A minibinder against ribonuclease VapC

The target is ribonuclease VapC from Chloroflexota: MRFVDTNIPLYAVSPHPEDILKRRVSRELLAQNTDQLALSVQVLGELYFQVTRPTRSGTLTHNEAVTVIEELKRHHVQPLTPETFDMAMHYRESFGLSYWDCLILAAAKQSECDAVYSEDMSASQDYDGIRVINPFAAASELAPV

The starting binder is a 69-residue miniprotein: MTRSELREALKSIYYFVQYAKDNGIELSEEQKSELRRQLLLIILGFARNGDSMDDELEEIEQAIWEFLE

Predicted complex (target, then binder):
């Protein structure tokens, strides 16, 4: 099981031509079987907020955002619970990561993930047996910028 | 939907968009929103099937996005 951070679905639905290469990689990751990927309620909420922002270029309506989120729910969606928060606080004490990154790690641990796909979470590569993978670094050799 | 059905659905939107452009047809925001929803479902349908989009389909997708801005 591998956990998907918010930037992955955000790139996958991007209308912007400058995102084409990251969009391809993100769509390939999301093509994995429903028993291989996890997201969390936090990730879905962050996605909704980001795609509906009034100042975003190519802002989606509420109905368009819900359409995307309903398709993503075919994957495992880890709930946000008090136990998730407690684990995130332990990770913040142990690793000194941001609050939001600690919640991602906690959800990944609770969904029994061995890795997180993330663009931004790369200060250290291993957290409590969870490997952070930047999927866009692997694609850089094929990617025009 | 199959890869072939998804490909045809995407091309159908593209042909409609080209027709609208050539004839000066203006779409309402409701019509644009519905076409964006259909486009998103097609895009995510390719991902659901484990299918890739070739360069032609990606160019078509980008042209549709630009029209629906």
């Amino acid at each position: 099981m591998r956990f998907v951070d918010t930037n992955i679905p955000l790139y996958a639905v991007s209308p912007h031509p400058e995102d084409i290469l990251k969009r391809r990689v993100s769509r390939e990751l999301l093509a994995q079987n429903t028993d291989q990927l996890a997201l969390s309620v936090q990730v879905l909420g962050e996605l909704y907020f980001q795609v509906t922002r009034p100042t975003r270029s190519g802002t989606l309506t509420h109905n368009e955002a819900v359409t995307v989120i309903e398709e993503l729910k075919r994957h495992h969606v880890q709930p946000l619970t008090p136990e998730t928060f407690d684990m995130a606080m332990h990770y913040r004490e142990s690793f000194g990561l941001s609050y939001w990154d600690c919640l991602i790690l906690a959800a990944a641990k609770q969904s029994e993930c061995d890795a997180v796909y993330s663009e931004d979470m790369s200060a250290s590569q291993d957290y409590d047996g969870i490997r952070v993978i930047n999927p866009f670094a692997a694609a850089s050799e094929l990617a025009p910028v | 939907m199959t890869r072939s059905e998804l490909r045809e659905a995407l091309k159908s939107i593209y042909y409609f968009v080209q027709y609208a452009k050539d004839n000066g047809i203006e779409l309402s925001e409701e019509q644009k929103s519905e076409l964006r929803r259909q486009l998103l479902l097609i895009i995510l349908g390719f991902a659901r099937n484990g299918d890739s989009m070739d360069d032609e389909l990606e160019e078509i997708e980008q042209a549709i996005w630009e029209f629906l801005e």

The site is mostly helical. One side runs from target A12 through a short loop containing P15 to a helix bearing R23, R24 and R27; the other runs from L60 along a helix bearing E64, T67, V68, E71 and R74. The binder meets it with its second and third helices. Every complex here is a model, and every binding outcome is a prediction drawn from those models, not a measurement. Each variant is made from the running best, initially the starting design.

We begin with R48K, on the binder's second helix. R48 forms a salt bridge with target E71 and rests against the like-charged R74. With R48K, the binder is predicted to grip the target about the same, and the change is not kept. The lysine still lies against R74 but loses the bridge, which suggests that this ion pair contributes little.

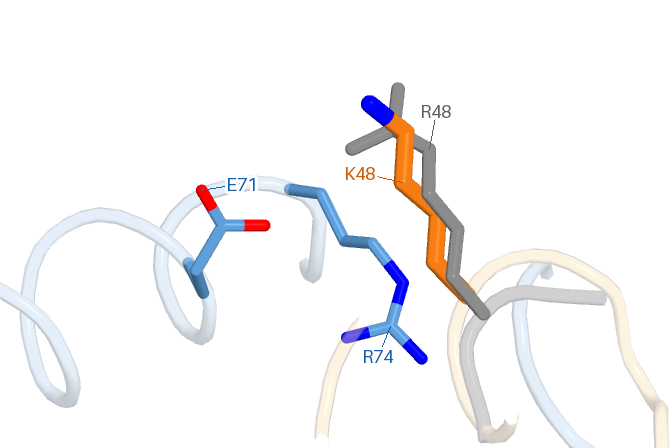
R48K beside target E71 and R74, with the old side chain gray, the new one orange and target residues blue. Each close-up shows one of several predicted models, with close polar atoms joined by dashes; only those that persist from model to model count as bonds in the text.

Next is E8K+R37I. Binder E8 has no steady target contact, while R37 lies against target N63 and E64 and hydrogen-bonds to T67. Compared with the running best, the pair is predicted to reduce affinity. K8 stays clear of the target, and I37 keeps the packing but cannot make the hydrogen bond. That loss may matter, but so may the charge reversal at position 8; this variant cannot separate them.

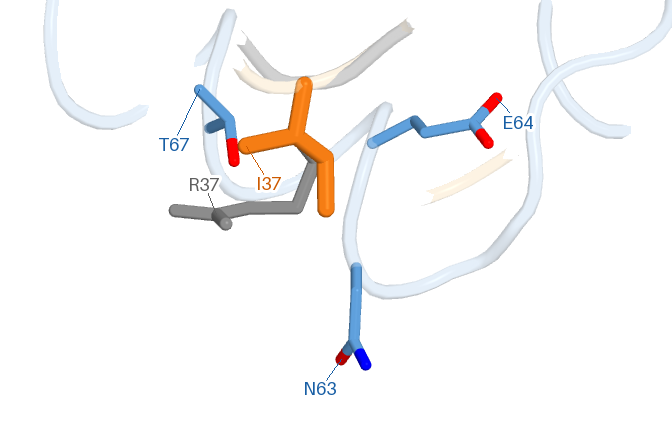
R37I with target N63, E64 and T67.

R36H alters the neighboring binder arginine, which packs against target E64 and forms a salt bridge with it. Following R36H, the binder is expected to bind much less tightly, and the model cannot place it with confidence. Histidine is shorter and mostly uncharged, so it probably cannot replace arginine as a partner for the carboxylate.

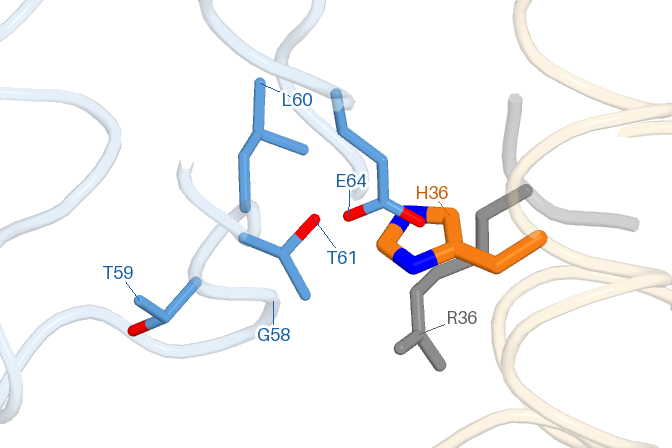
R36H with target L60, T61 and E64.

L41V+Q62E involves both contact helices. Binder L41 sits against target T67 and E71, while Q62 hydrogen-bonds to the backbone of target P15 and packs against P17. Our calculations indicate that the pair strongly disfavors complex formation. The shorter V41 only grazes its neighbors, and E62 trades the loop contacts for a salt bridge with target R23. Elsewhere, binder L44 reaches target V13 and binder E58 stops packing against R24. Glutamate cannot donate a hydrogen bond to a backbone carbonyl, a plausible cost, though either change could be responsible.

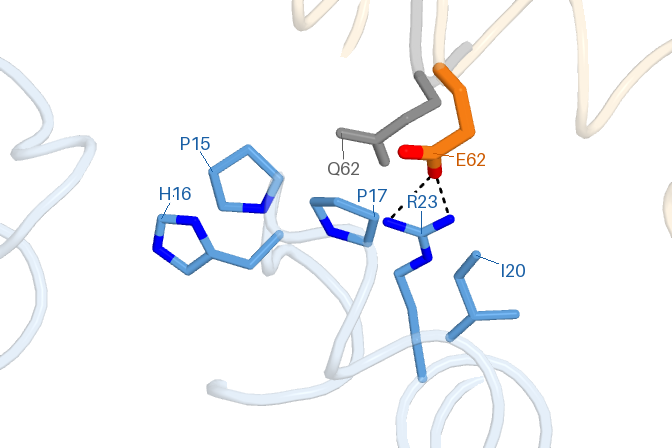
Q62E with target P15, P17 and R23.

L41R changes only the leucine that lies on target T67 and E71. Its predicted effect on binding, judged against the running best, is neutral, so leucine stays. The arginine keeps the T67 contact without pairing with E71, and binder L44 again reaches target V13. Position 41 apparently need not be hydrophobic, perhaps because arginine's long stem can do some of leucine's packing.

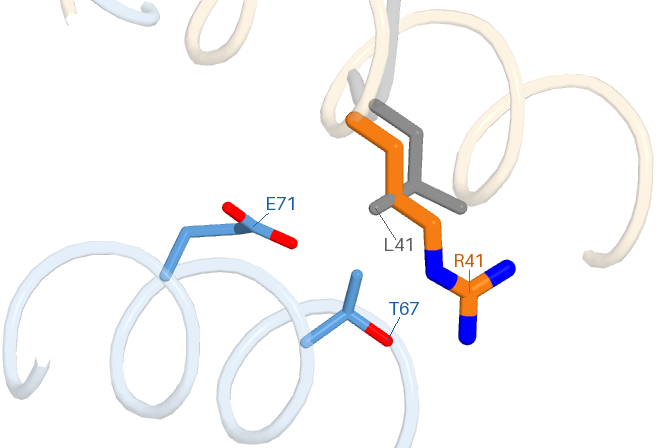
R41 in place of leucine (L41R), with target T67 and E71.

R37E reverses the charge of the binder residue that touches target N63 and E64 and hydrogen-bonds to T67. With R37E, the modelled binder grips the target worse. The glutamate still contacts N63 and E64, and binder L40 now touches E64 too, but the hydrogen bond is gone. Setting a carboxylate beside the acidic E64 is a likely penalty.

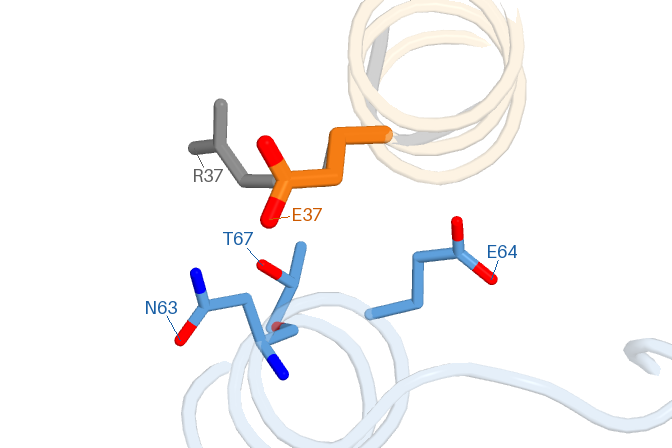
R37E with target N63, E64 and T67.

L40W replaces a binder leucine nestled among target V13, L60 and V68. Compared with the running best, it is predicted to reduce affinity sharply, and no reliable binding pose emerges. The surroundings are hydrophobic, so size is the likelier problem: an indole ring may not fit without pushing the helix off the surface.

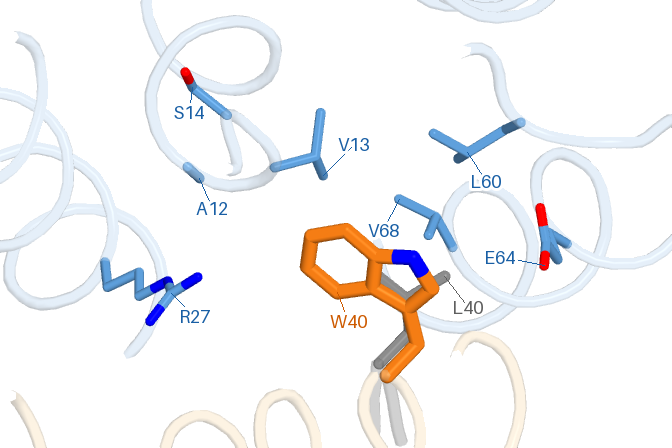
L40W with target V13, L60, E64 and V68.

E58Q+Q62K lies on the binder's third helix, where E58 packs and forms a salt bridge with target R24, and Q62 holds the loop at P15 and P17. Following these changes, the binder is expected to bind far less tightly, and its placement becomes uncertain. Together they remove a negative charge and add a positive one opposite an arginine-rich surface. That seems a poor electrostatic match, although the loss cannot be assigned to either alone.

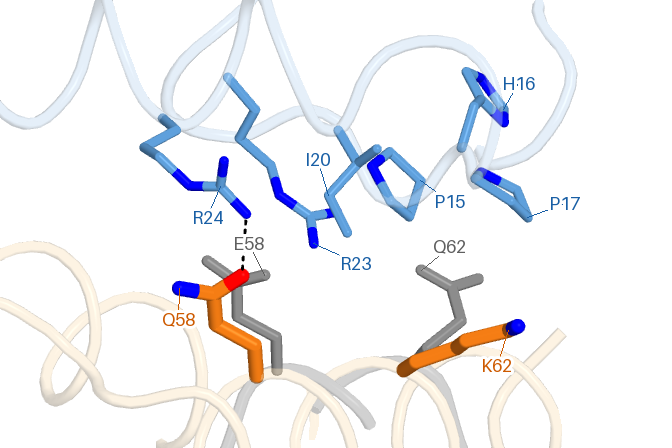
Q62K and E58Q with target P15, P17, R23 and R24.

E61K+W65F is on the same helix. Binder E61 makes a salt bridge with target R27, and W65 rests on target P15. Our calculations indicate that the pair strongly disfavors complex formation, again leaving no trustworthy pose. Lysine would face a like charge, and phenylalanine offers the proline a smaller ring; either or both could explain the result.

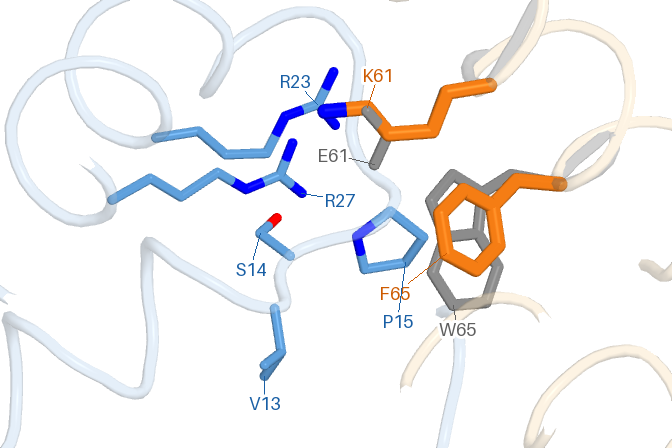
W65F and E61K, laid onto the earlier design's pose, with target P15, R23 and R27.

A47M lengthens a binder alanine on the second helix that only just reaches target R27, L30, A31 and R74. The predicted effect on binding is an improvement, and this becomes the running best. Methionine packs against R27 and L30, its flexible chain apparently filling space that alanine left empty. The surroundings adjust as well: binder L40, L44 and R48 gain packing with target E64, T67 and E71, respectively, while binder E58 loses its packing with R24.

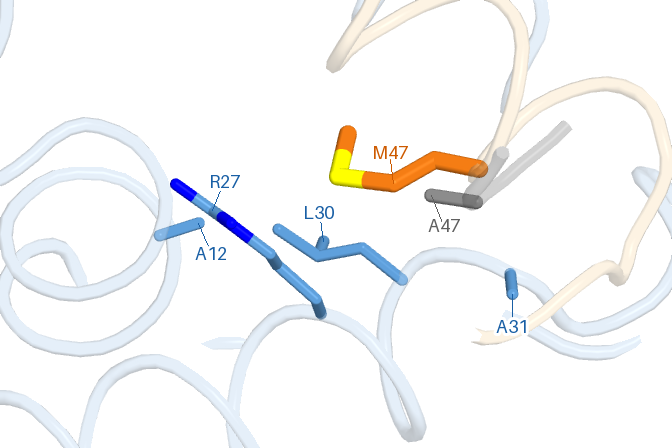
A47M with target A12, R27, L30 and A31.

D51E+S52V, added to A47M, alters the loop between the binder's contact helices, where neither residue touches the target steadily. With this pair, the binder is predicted to grip the target better, and both changes are carried forward. V52 packs against target E28, while E51 merely brushes A31. The contacts suggest that valine extends the interface, but neither change is tested alone.

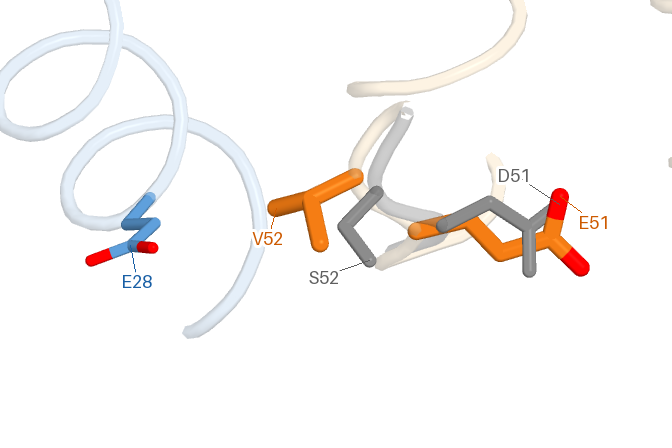
S52V and D51E with target E28.

M47Y replaces the new methionine, which now lies against target R27, L30 and A31. Compared with the running best, it is predicted to reduce affinity greatly. Tyrosine keeps L30 and A31 but loses R27. With alanine and tyrosine both faring worse than methionine, this spot seems to suit a long, pliable side chain better than a stub or a rigid ring.

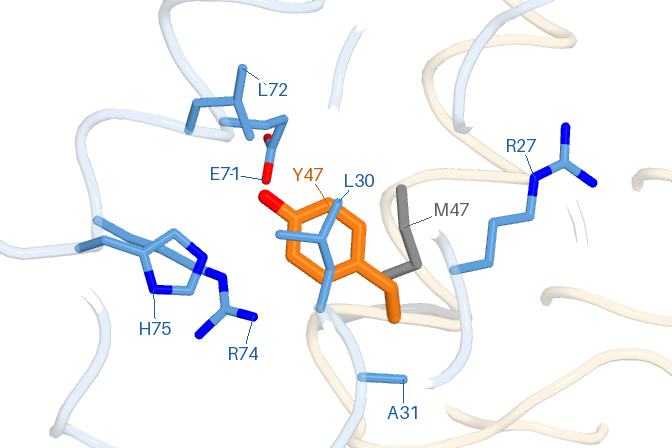
M47Y with target R27, L30, A31 and R74.

In R36N+L44M, the binder residues replaced are the arginine bridging to target E64 and a leucine packed on target T67, V68 and E71. Following these changes, the binder is expected to bind less tightly. N36 still touches E64, but with a hydrogen bond in place of the salt bridge, and M44 exchanges T67 for L72. Losing the charge at position 36 would agree with the histidine result, though methionine may share the cost.

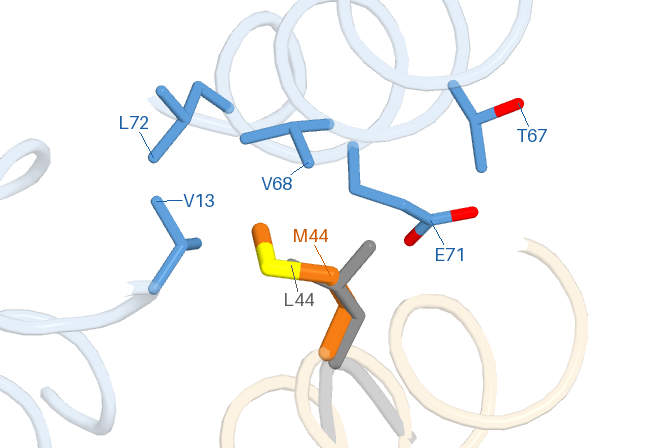
L44M with target T67, V68, E71 and L72.

R37I is now tried alone, in a running best where R37 only packs against target T67. Our calculations indicate that it is roughly neutral toward complex formation, and arginine is retained. Isoleucine touches target N63 and E64, while binder L40 loses target L60 and binder L44 loses V68. Here arginine has no hydrogen bond to give up, which may explain the tolerance. Because the background differs, this does not prove that E8K caused the earlier loss.

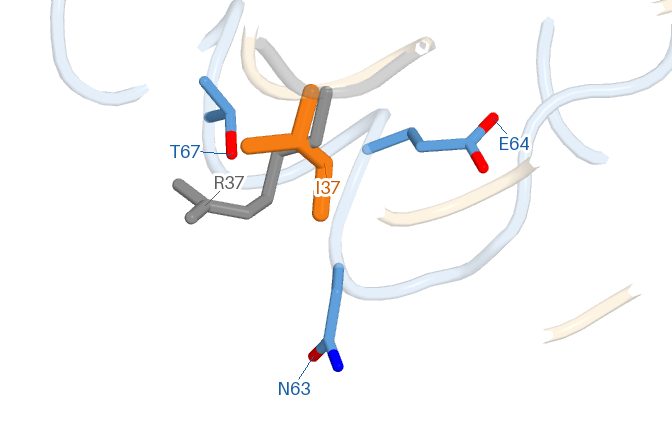
R37I on its own, with target N63, E64 and T67.

E69R reverses the charge of the binder's C-terminal residue, which has no steady target contact. Its predicted effect on binding is neutral, and it is not adopted. The arginine finds no steady partner either, and although binder R48 picks up contact with target R74, the terminus seems to contribute little.

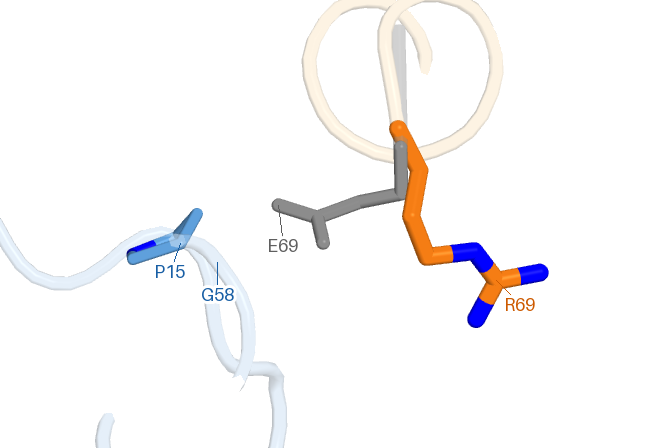
E69R with target P15 and G58.

L44F puts a ring in place of the binder leucine lying on target T67, V68 and E71. With L44F, the binder is predicted to grip the target better, and the change is kept. Phenylalanine gives up T67, retains V68 and E71, and reaches V13 and L72, probably covering the hydrophobic patch more fully. Binder L41 gains contact with target E71, V52 with R27, and the M47 backbone hydrogen-bonds to R74, while binder L40 lets go of L60 and E64.

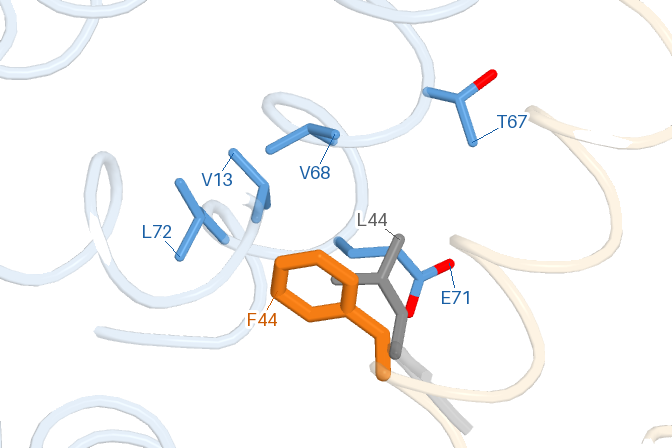
L44F with target V13, V68, E71 and L72.

The best design overall carries L44F+A47M+D51E+S52V. It is predicted to bind far better than the starting design, with a confidently modelled interface.

Its sequence is: MTRSELREALKSIYYFVQYAKDNGIELSEEQKSELRRQLLLIIFGFMRNGEVMDDELEEIEQAIWEFLE

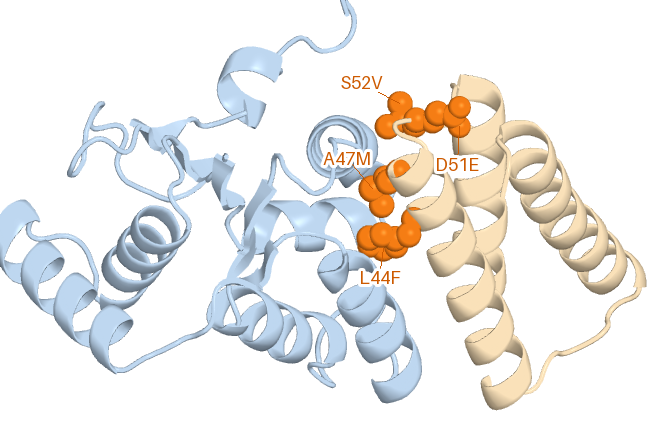
The whole final complex, with the target pale blue, the binder pale orange and the side chains that differ from the start as orange spheres.

For this target, the predictions favor a closely fitted hydrophobic center on the binder's second helix: leucine at 40 against target V13 and V68, phenylalanine at 44 reaching across to L72, and methionine at 47 against R27, L30 and A31. Bulk is position-specific, since a ring helps at 44 but tryptophan at 40 and tyrosine at 47 fare badly. The loop pair E51 and V52 is also favored, with valine resting on target R27 and E28.

Around that center, the models prefer complementary charges. Binder R36 pairs with target E64, so histidine at 36 and glutamate at 37 are best avoided. On the third helix, binder D55, E58 and E61 meet target R23, R24 and R27, while Q62 supplies a hydrogen bond to the P15 backbone and W65 covers the proline. The evidence there comes from paired changes, but it favors keeping the acids, the amide and the large ring, and keeping lysine off that face. Binder positions 41, 48 and 69 look more forgiving, at least toward the basic residues tried.